Researcher: The target is a bacterial C2H2-type domain-containing protein.

Target sequence: MNDVVTVVVDTREQMPYSFPPERFHVVRHALPAGDYSLAGLEREVAVERKTADDFVHTVIRDRDRFRKELLKLAEYDRACVVVEAGLDDLLSGAYRSGAHPSSVVGAALSIIVDYGIPVYFCCDRQCARRFVEEYLLRYHRRSEALCQQQPSTPKSGERSSEYSSHPPTSQPDGS

Starting minibinder sequence: SERRERKRAAVRAALRALRDGRLTLSIYAAALAELEKAERKALREFVERQREEGGEIDVEATVDQLLR

Predicted complex (target, then binder):
């Protein structure tokens, strides 16, 4: 498996990650939500990227607009927020805003608990980039695995003890 | 409508490919791109179940079920 994966970078992403060209082909076009996705799967997987400062500004001063974004992301098969800082940075107030750390962490927990969207604190920009690369590759490979093979023994067997690889959700209808 | 017919044609193509053991990510993604949230979830769950259980696929009935 040596196919190059086509990553979509949203047109509003000012400073996109440099994806390794031996593993990724990069295209830019508007995404319905998030900053990074995969070609053909733009409504199935998305990553929203934030610096610590962007995250704090967004959740404290731009809550209504961000809520609309979160509602869109909640309709995805998989979506996450990636923060280019550690949780310890947020707890210690290592950001420019004067917002209390408890308010910032509370907002992160609301995203996770109220919207069901994971928030990953990825230490710094380089770690966040590696996380995003591997996250998208894993989603791509999982999607390929769904398509690769017919079962070799189709007829009568009992269903295995598997479950859907997607969590069941009762998300709001977005459209 | 033309949108509804494109949606049905894309799902039909994916289900025929699945039935015939020819489904590729490209065909699958093309079908998903035509669908709304609930329909994408339903198609994904159907493909996952079919991979795990196998069985015969009634393509037209399944199109009708997935797209109401």
């Amino acid at each position: 498996m040596n196919d190059v994966v086509t990553v979509v970078v949203d047109t509003r992403e000012q400073m996109p990650y440099s994806f390794p060209p031996e593993r990724f082909h990069v295209v830019r076009h508007a995404l319905p939500a998030g900053d990074y996705s995969l070609a053909g799967l733009e409504r199935e997987v998305a990553v929203e990227r934030k610096t610590a400062d962007d995250f704090v500004h967004t959740v404290i001063r731009d809550r209504d607009r961000f809520r609309k974004e979160l509602l869109k992301l909640a309709e995805y098969d998989r979506a996450c927020v990636v923060v280019e800082a550690g949780l310890d940075d947020l707890l210690s107030g290592a950001y420019r805003s004067g917002a209390h750390p408890s308010s910032v962490v509370g907002a992160a927990l609301s995203i996770i608990v109220d919207y069901g969207i994971p928030v990953y604190f990825c230490c710094d920009r380089q770690c966040a980039r590696r996380f995003v690369e591997e996250y998208l590759l894993r989603y791509h490979r999982r999607s390929e695995a769904l398509c690769q093979q017919q079962p070799s023994t189709p007829k009568s067997g009992e269903r295995s003890s598997e479950y859907s690889s997607h969590p069941p959700t009762s998300q709001p209808d977005g459209s | 409508s033309e949108r509804r017919e494109r949606k049905r044609a894309a799902v039909r193509a994916a289900l025929r490919a699945l039935r015939d053991g020819r489904l590729t990510l490209s065909i699958y993604a093309a079908a998903l791109a035509e669908l709304e949230k609930a329909e994408r979830k339903a198609l994904r769950e159907f493909v996952e179940r079919q991979r795990e259980e196998g069985g015969e696929i009634d393509v037209e009935a399944t199109v009708d079920q997935l797209l109401r």

Modeller: All structures and outcomes here are computed rather than measured in an experiment.

Researcher: Does Arg51Leu, in the binder's third helix, leave binding intact?

Modeller: No, it is predicted to impair binding. Arg51 lies against the target's Ala145 and Leu146 and donates a hydrogen bond to the backbone of Ala145. A leucine side chain is shorter and cannot make that bond, which may account for the loss, though the mutant has no reliable placement on the target to confirm it. The starting sequence remains the best design so far.

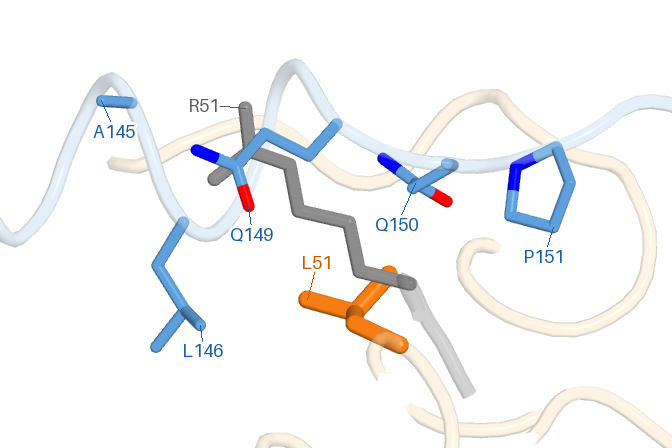
Arg51Leu, with the old side chain in gray, the new one in orange, and the target's Ala145, Leu146, Gln149, Gln150 and Pro151 in blue. Dashes in these pictures mark polar contacts in a single prediction; the description keeps to bonds found in a majority of the models.

Researcher: Does Lys41Gln, earlier in that helix, confer improved recognition of the target?

Modeller: No, predicted recognition worsens. The substitution trades a positive charge for a neutral amide, and the binder settles in a different position. Neither side chain keeps a steady contact with the target, so the contacts do not explain the result. Lys41 stays.

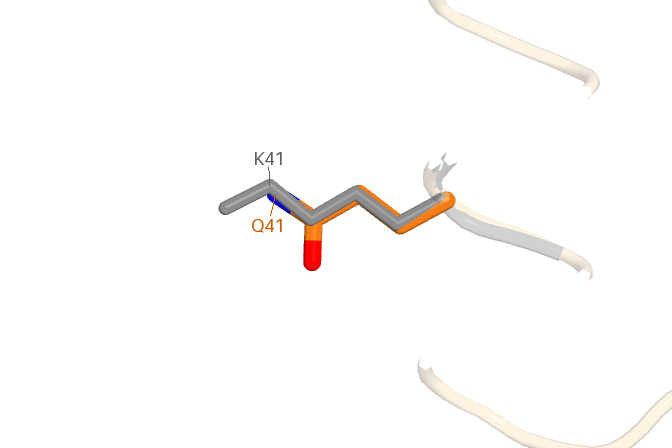
Lys41Gln, with the old binder laid onto the new pose and no target residue near enough to draw.

Researcher: What happens to binding in the Leu23Tyr mutant?

Modeller: It likely goes down, according to the prediction. Leu23 sits in the loop between the binder's first two helices and rests on the target's Cys147, a good nonpolar partner for it. With tyrosine, the bound arrangement becomes uncertain. The larger, rigid ring may not fit where leucine does, and the binder keeps Leu23.

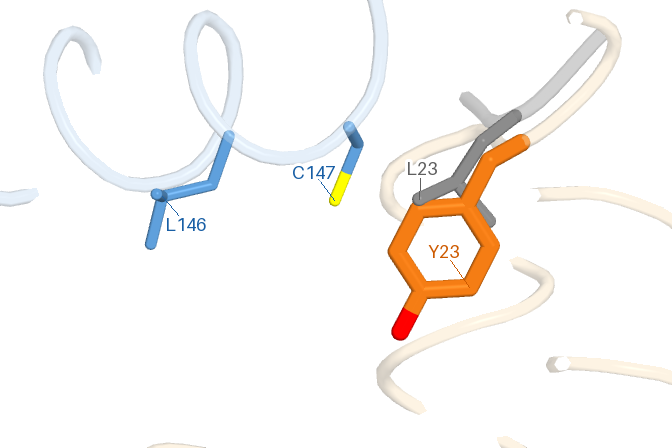
Leu23Tyr beside the target's Leu146 and Cys147.

Researcher: Frankly, is Ala33Trp bad news for binding?

Modeller: Yes, predicted binding suffers badly. Ala33, late in the binder's second helix, forms a backbone hydrogen bond with the target's Arg43. Tryptophan has the same backbone atoms, yet the mutant finds no convincing way to dock. Its bulk plausibly prevents the close approach that this bond needs. Ala33 stays.

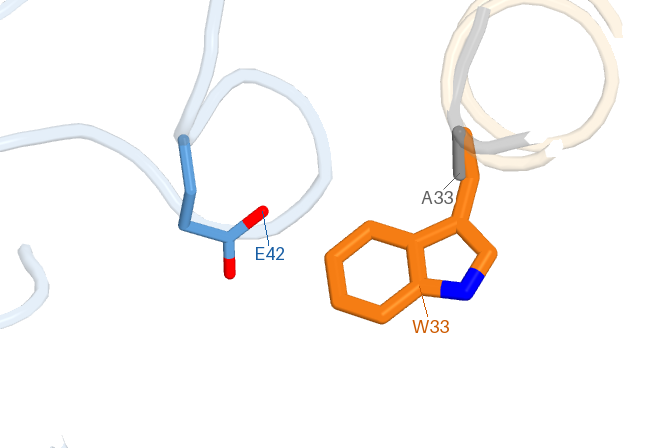
Ala33Trp laid onto the earlier design's pose, near the target's Glu42.

Researcher: Does binding survive Asp20Pro, in the binder's first helix, intact?

Modeller: No, it is expected to weaken. Asp20 has no lasting contact with the target, so there is no obvious interaction to lose, but the mutant cannot be placed with confidence. Proline lacks the backbone amide hydrogen that helices use and restricts backbone geometry, so it may distort the end of this helix. Asp20 is retained.

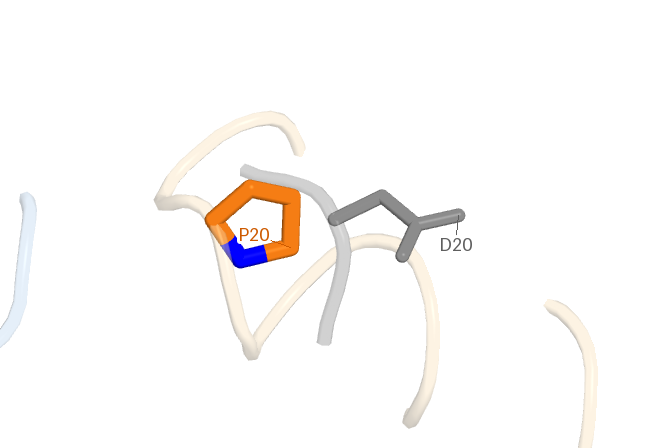
Asp20Pro, with no target residue close enough to show.

Researcher: Does Arg44Tyr improve the binder's recognition of the target?

Modeller: No, modelled recognition gets far worse. From the binder's third helix, Arg44 forms salt bridges with the target's Glu44 and Asp77, and also lies against Asp77. Its long, positively charged side chain suits that acidic pair. Neutral tyrosine cannot replace the salt bridges, which is probably why no dependable complex emerges. The arginine stays.

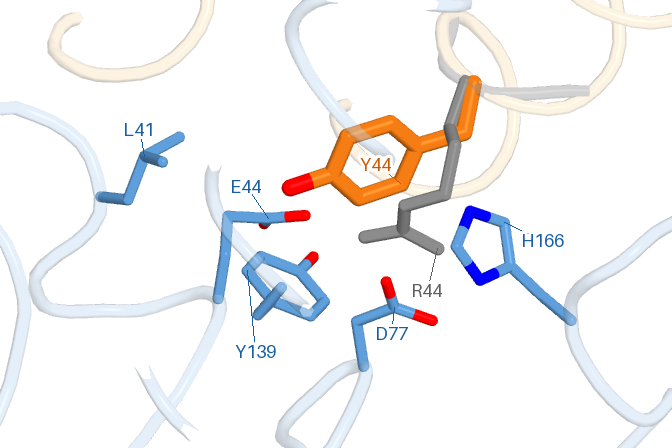
Arg44Tyr laid onto the earlier design's pose, with the target's Leu41, Glu44, Asp77, Tyr139 and His166.

Researcher: What becomes of binding with Gly21Tyr?

Modeller: It is predicted to drop sharply. Gly21 is in the loop just after the binder's first helix and makes no consistent target contact, while the mutant's position on the target is unresolved. The contacts therefore offer no explanation. Glycine can adopt backbone angles that strain other residues, so one possibility is that the turn depends on it. Gly21 is kept.

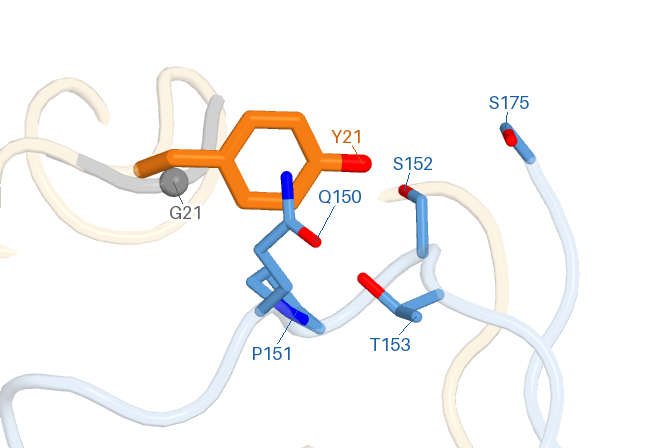
Gly21Tyr with the target's Gln150, Pro151, Ser152, Thr153 and Ser175.

Researcher: Is Glu48Asp, in the binder's third helix, bad news?

Modeller: Yes, computed binding suffers greatly. Glu48 leans on the target's Leu146. Aspartate has the same charge but is shorter by a methylene group, and it leaves the binder without a trustworthy docked position. That suggests reach matters here, although aspartate's poorer tendency to form helices could also contribute. The starting sequence is still the best design so far.

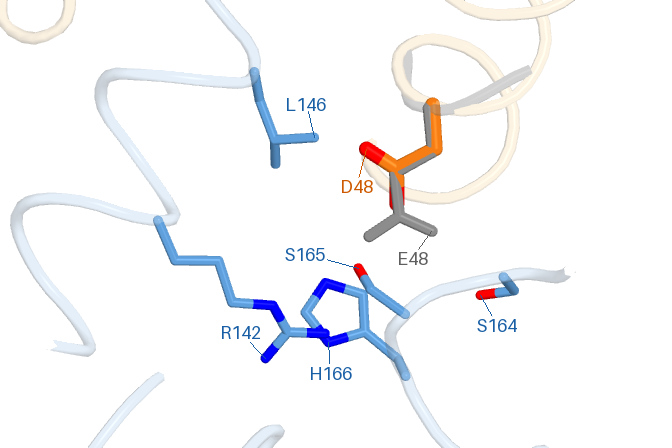
Glu48Asp laid onto the earlier design's pose, with the target's Arg142, Leu146, Ser164, Ser165 and His166.

Researcher: Does Val47Leu, in the same helix, leave binding intact?

Modeller: Yes, and it improves predicted binding by a large margin. The binder's Val47 touches the target's Leu146. Leucine keeps that contact and adds a backbone hydrogen bond to the target's Gln149. It reaches farther than valine and is more at home in a helix, so it may seat this helix better against the target's nonpolar surface.

The binder also shifts as a whole. Its Leu18 now meets the target's Gln149, and its Leu32 gains a backbone hydrogen bond to the target's Arg43. These gains seem to outweigh two possible costs: the binder's Arg44 comes near the like-charged target Arg142, and the binder's Arg51 loses touch with target Leu146. Val47Leu is carried forward in the best design so far.

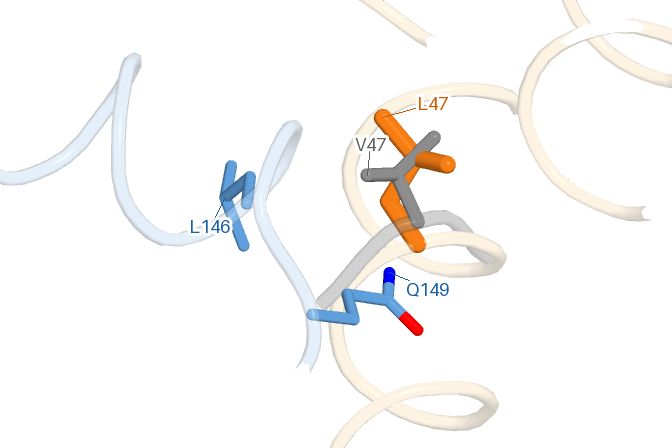
Val47Leu with the target's Leu146 and Gln149, the old binder laid onto the new pose.

Researcher: With Leu47 in the binder, does Arg51Leu confer improved recognition?

Modeller: Yes, predicted recognition improves. In this background, the binder's Arg51 touches the target's Ala145 and has a backbone hydrogen bond to the target's Gln149. Leucine preserves that bond and rests against Gln149 in place of Ala145, with another shift in pose.

The same substitution is unfavorable in the starting design, where arginine hydrogen-bonds to the backbone of Ala145. After Val47Leu that bond is already absent, so replacing the arginine plausibly costs less. A substitution's effect can depend on its neighbors. The best design so far now carries Val47Leu+Arg51Leu.

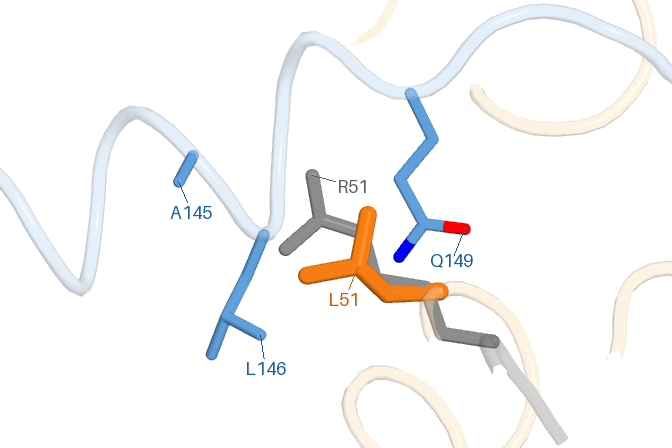
Arg51Leu alongside the target's Ala145, Leu146 and Gln149.

Researcher: What happens to binding in the Leu18Val mutant?

Modeller: It is expected to stay about where it is. From the binder's first helix, either side chain reaches the target's Gln149. As the pose adjusts, binder Arg19 gains a backbone-to-backbone hydrogen bond with target Ser152, while binder Leu51 loses its bond to Gln149. The two changes may offset each other. Leu18 stays.

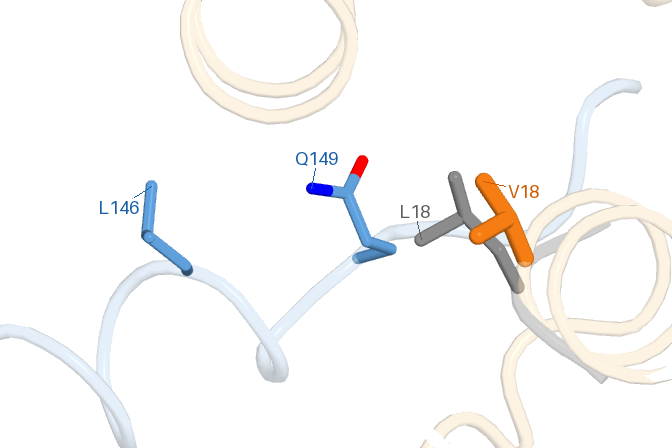
Leu18Val near the target's Leu146 and Gln149.

Researcher: Plainly put, is Asp20Ser bad news for binding?

Modeller: No, the prediction is neutral. Neither aspartate nor serine holds a contact with the target from this spot in the binder's first helix. Since the charge appears dispensable, the loss with Asp20Pro more likely reflects proline's effect on the backbone. Serine brings no clear gain, so Asp20 remains.

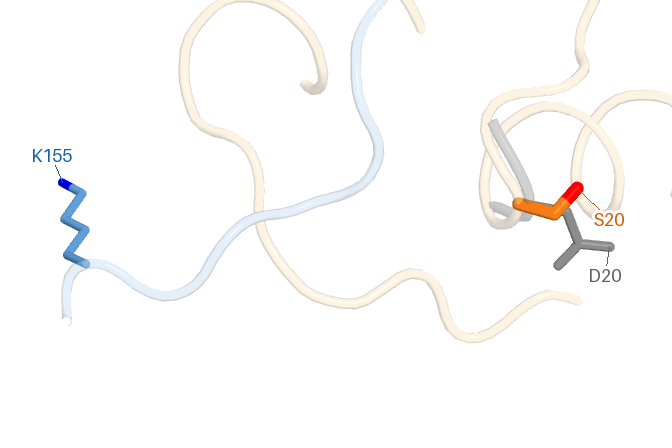
Asp20Ser with the target's Lys155.

Researcher: Does Leu25Gln, in the binder's second helix, leave binding intact?

Modeller: No, it impairs modelled binding. Leu25 nestles against His140, Ser143 and Cys147 along one face of a target helix. Glutamine makes a hydrogen bond to Ser143 but loses that packing, and the binder moves. The new polar bond apparently does not repay the loss of a broad nonpolar contact. Leu25 is kept.

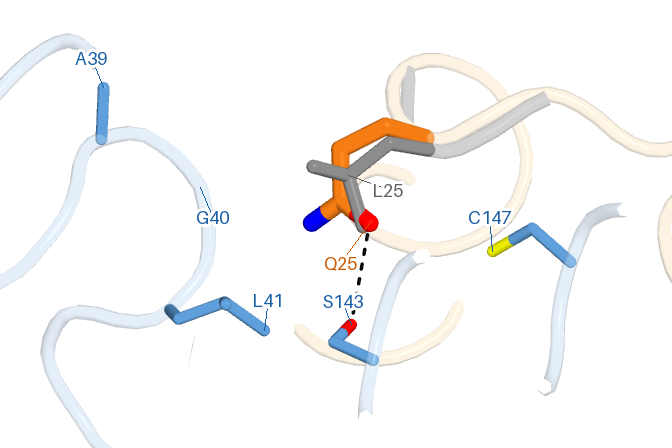
Leu25Gln with the target's Ala39, Gly40, Leu41, Ser143 and Cys147, the old binder laid onto the new pose.

Researcher: Does Ile57Val give better recognition of the target?

Modeller: No, predicted recognition is essentially unaffected. Ile57 lies in the loop after the binder's third helix and has no persistent target contact. The pose changes with the smaller valine, which only grazes the target's Ser152. Both residues seem peripheral to the interface, and Ile57 stays.

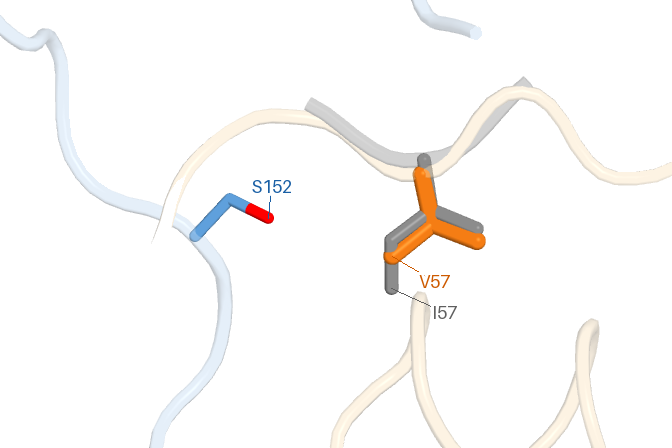
Ile57Val near the target's Ser152, the old binder laid onto the new pose.

Researcher: What happens to binding with Leu32Tyr, in the binder's second helix?

Modeller: It is predicted to fall a long way. Locally, little changes: both residues touch the target's Glu44 and make a backbone hydrogen bond to the target's Arg43. But the binder repositions, so its Leu35 loses a backbone hydrogen bond to that Arg43, and its Arg40 no longer lies against that Glu44. The larger ring seems to keep its own contacts at the expense of its neighbors'. Leu32 is retained.

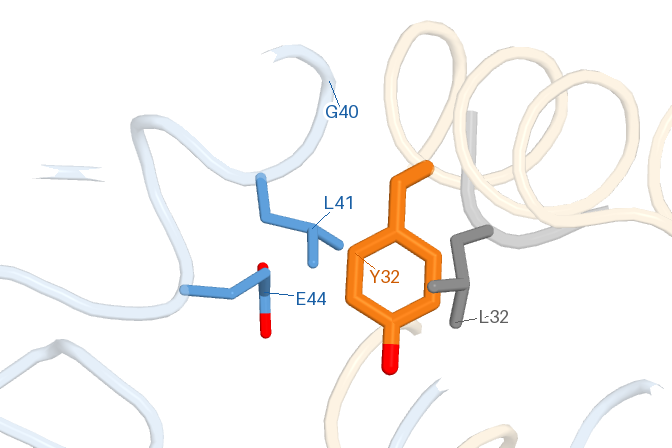
Leu32Tyr beside the target's Gly40, Leu41 and Glu44.

Researcher: Which design is best overall?

Modeller: The one with Val47Leu+Arg51Leu. It is predicted to bind far better than the starting design, and its interface is modelled with confidence.

Final sequence: SERRERKRAAVRAALRALRDGRLTLSIYAAALAELEKAERKALREFLERQLEEGGEIDVEATVDQLLR

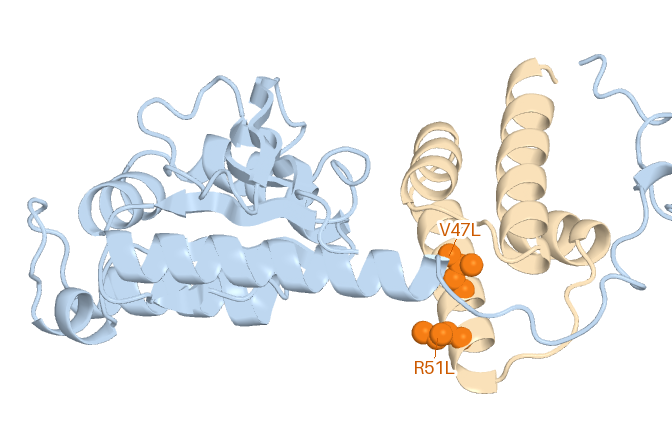
The whole final complex, with the target in pale blue, the binder in pale orange and the side chains of Val47Leu+Arg51Leu as orange spheres.

Researcher: What does this target want from a binder?

Modeller: The predictions favor mostly nonpolar packing along the target's stretch from His140 to Gln149. The binder's Leu25 covers target His140, Ser143 and Cys147, and the binder's Leu23 and Tyr28 also meet Cys147. Leucine is favored at binder position 47, against target Leu146, and with that in place it is also favored at 51. Both make backbone hydrogen bonds to target Gln149, which either leucine or valine can reach from binder position 18.

They also favor long, complementary side chains at the charged sites: binder Arg44 for the target's Glu44 and Asp77, and binder Glu48, which in the final design touches target Leu146 and forms a salt bridge with target Arg142. The target's Arg43 is held through the backbones of binder Leu32, Ala33 and Leu35, while binder Arg40 pairs with target Glu44.

On the binder, the predictions argue against tyrosine at 23, 32 or 44, tryptophan at 33, glutamine at 25 and the shorter aspartate at 48. Even where there is no steady contact, they favor keeping Gly21 and Lys41 and avoiding proline at 20.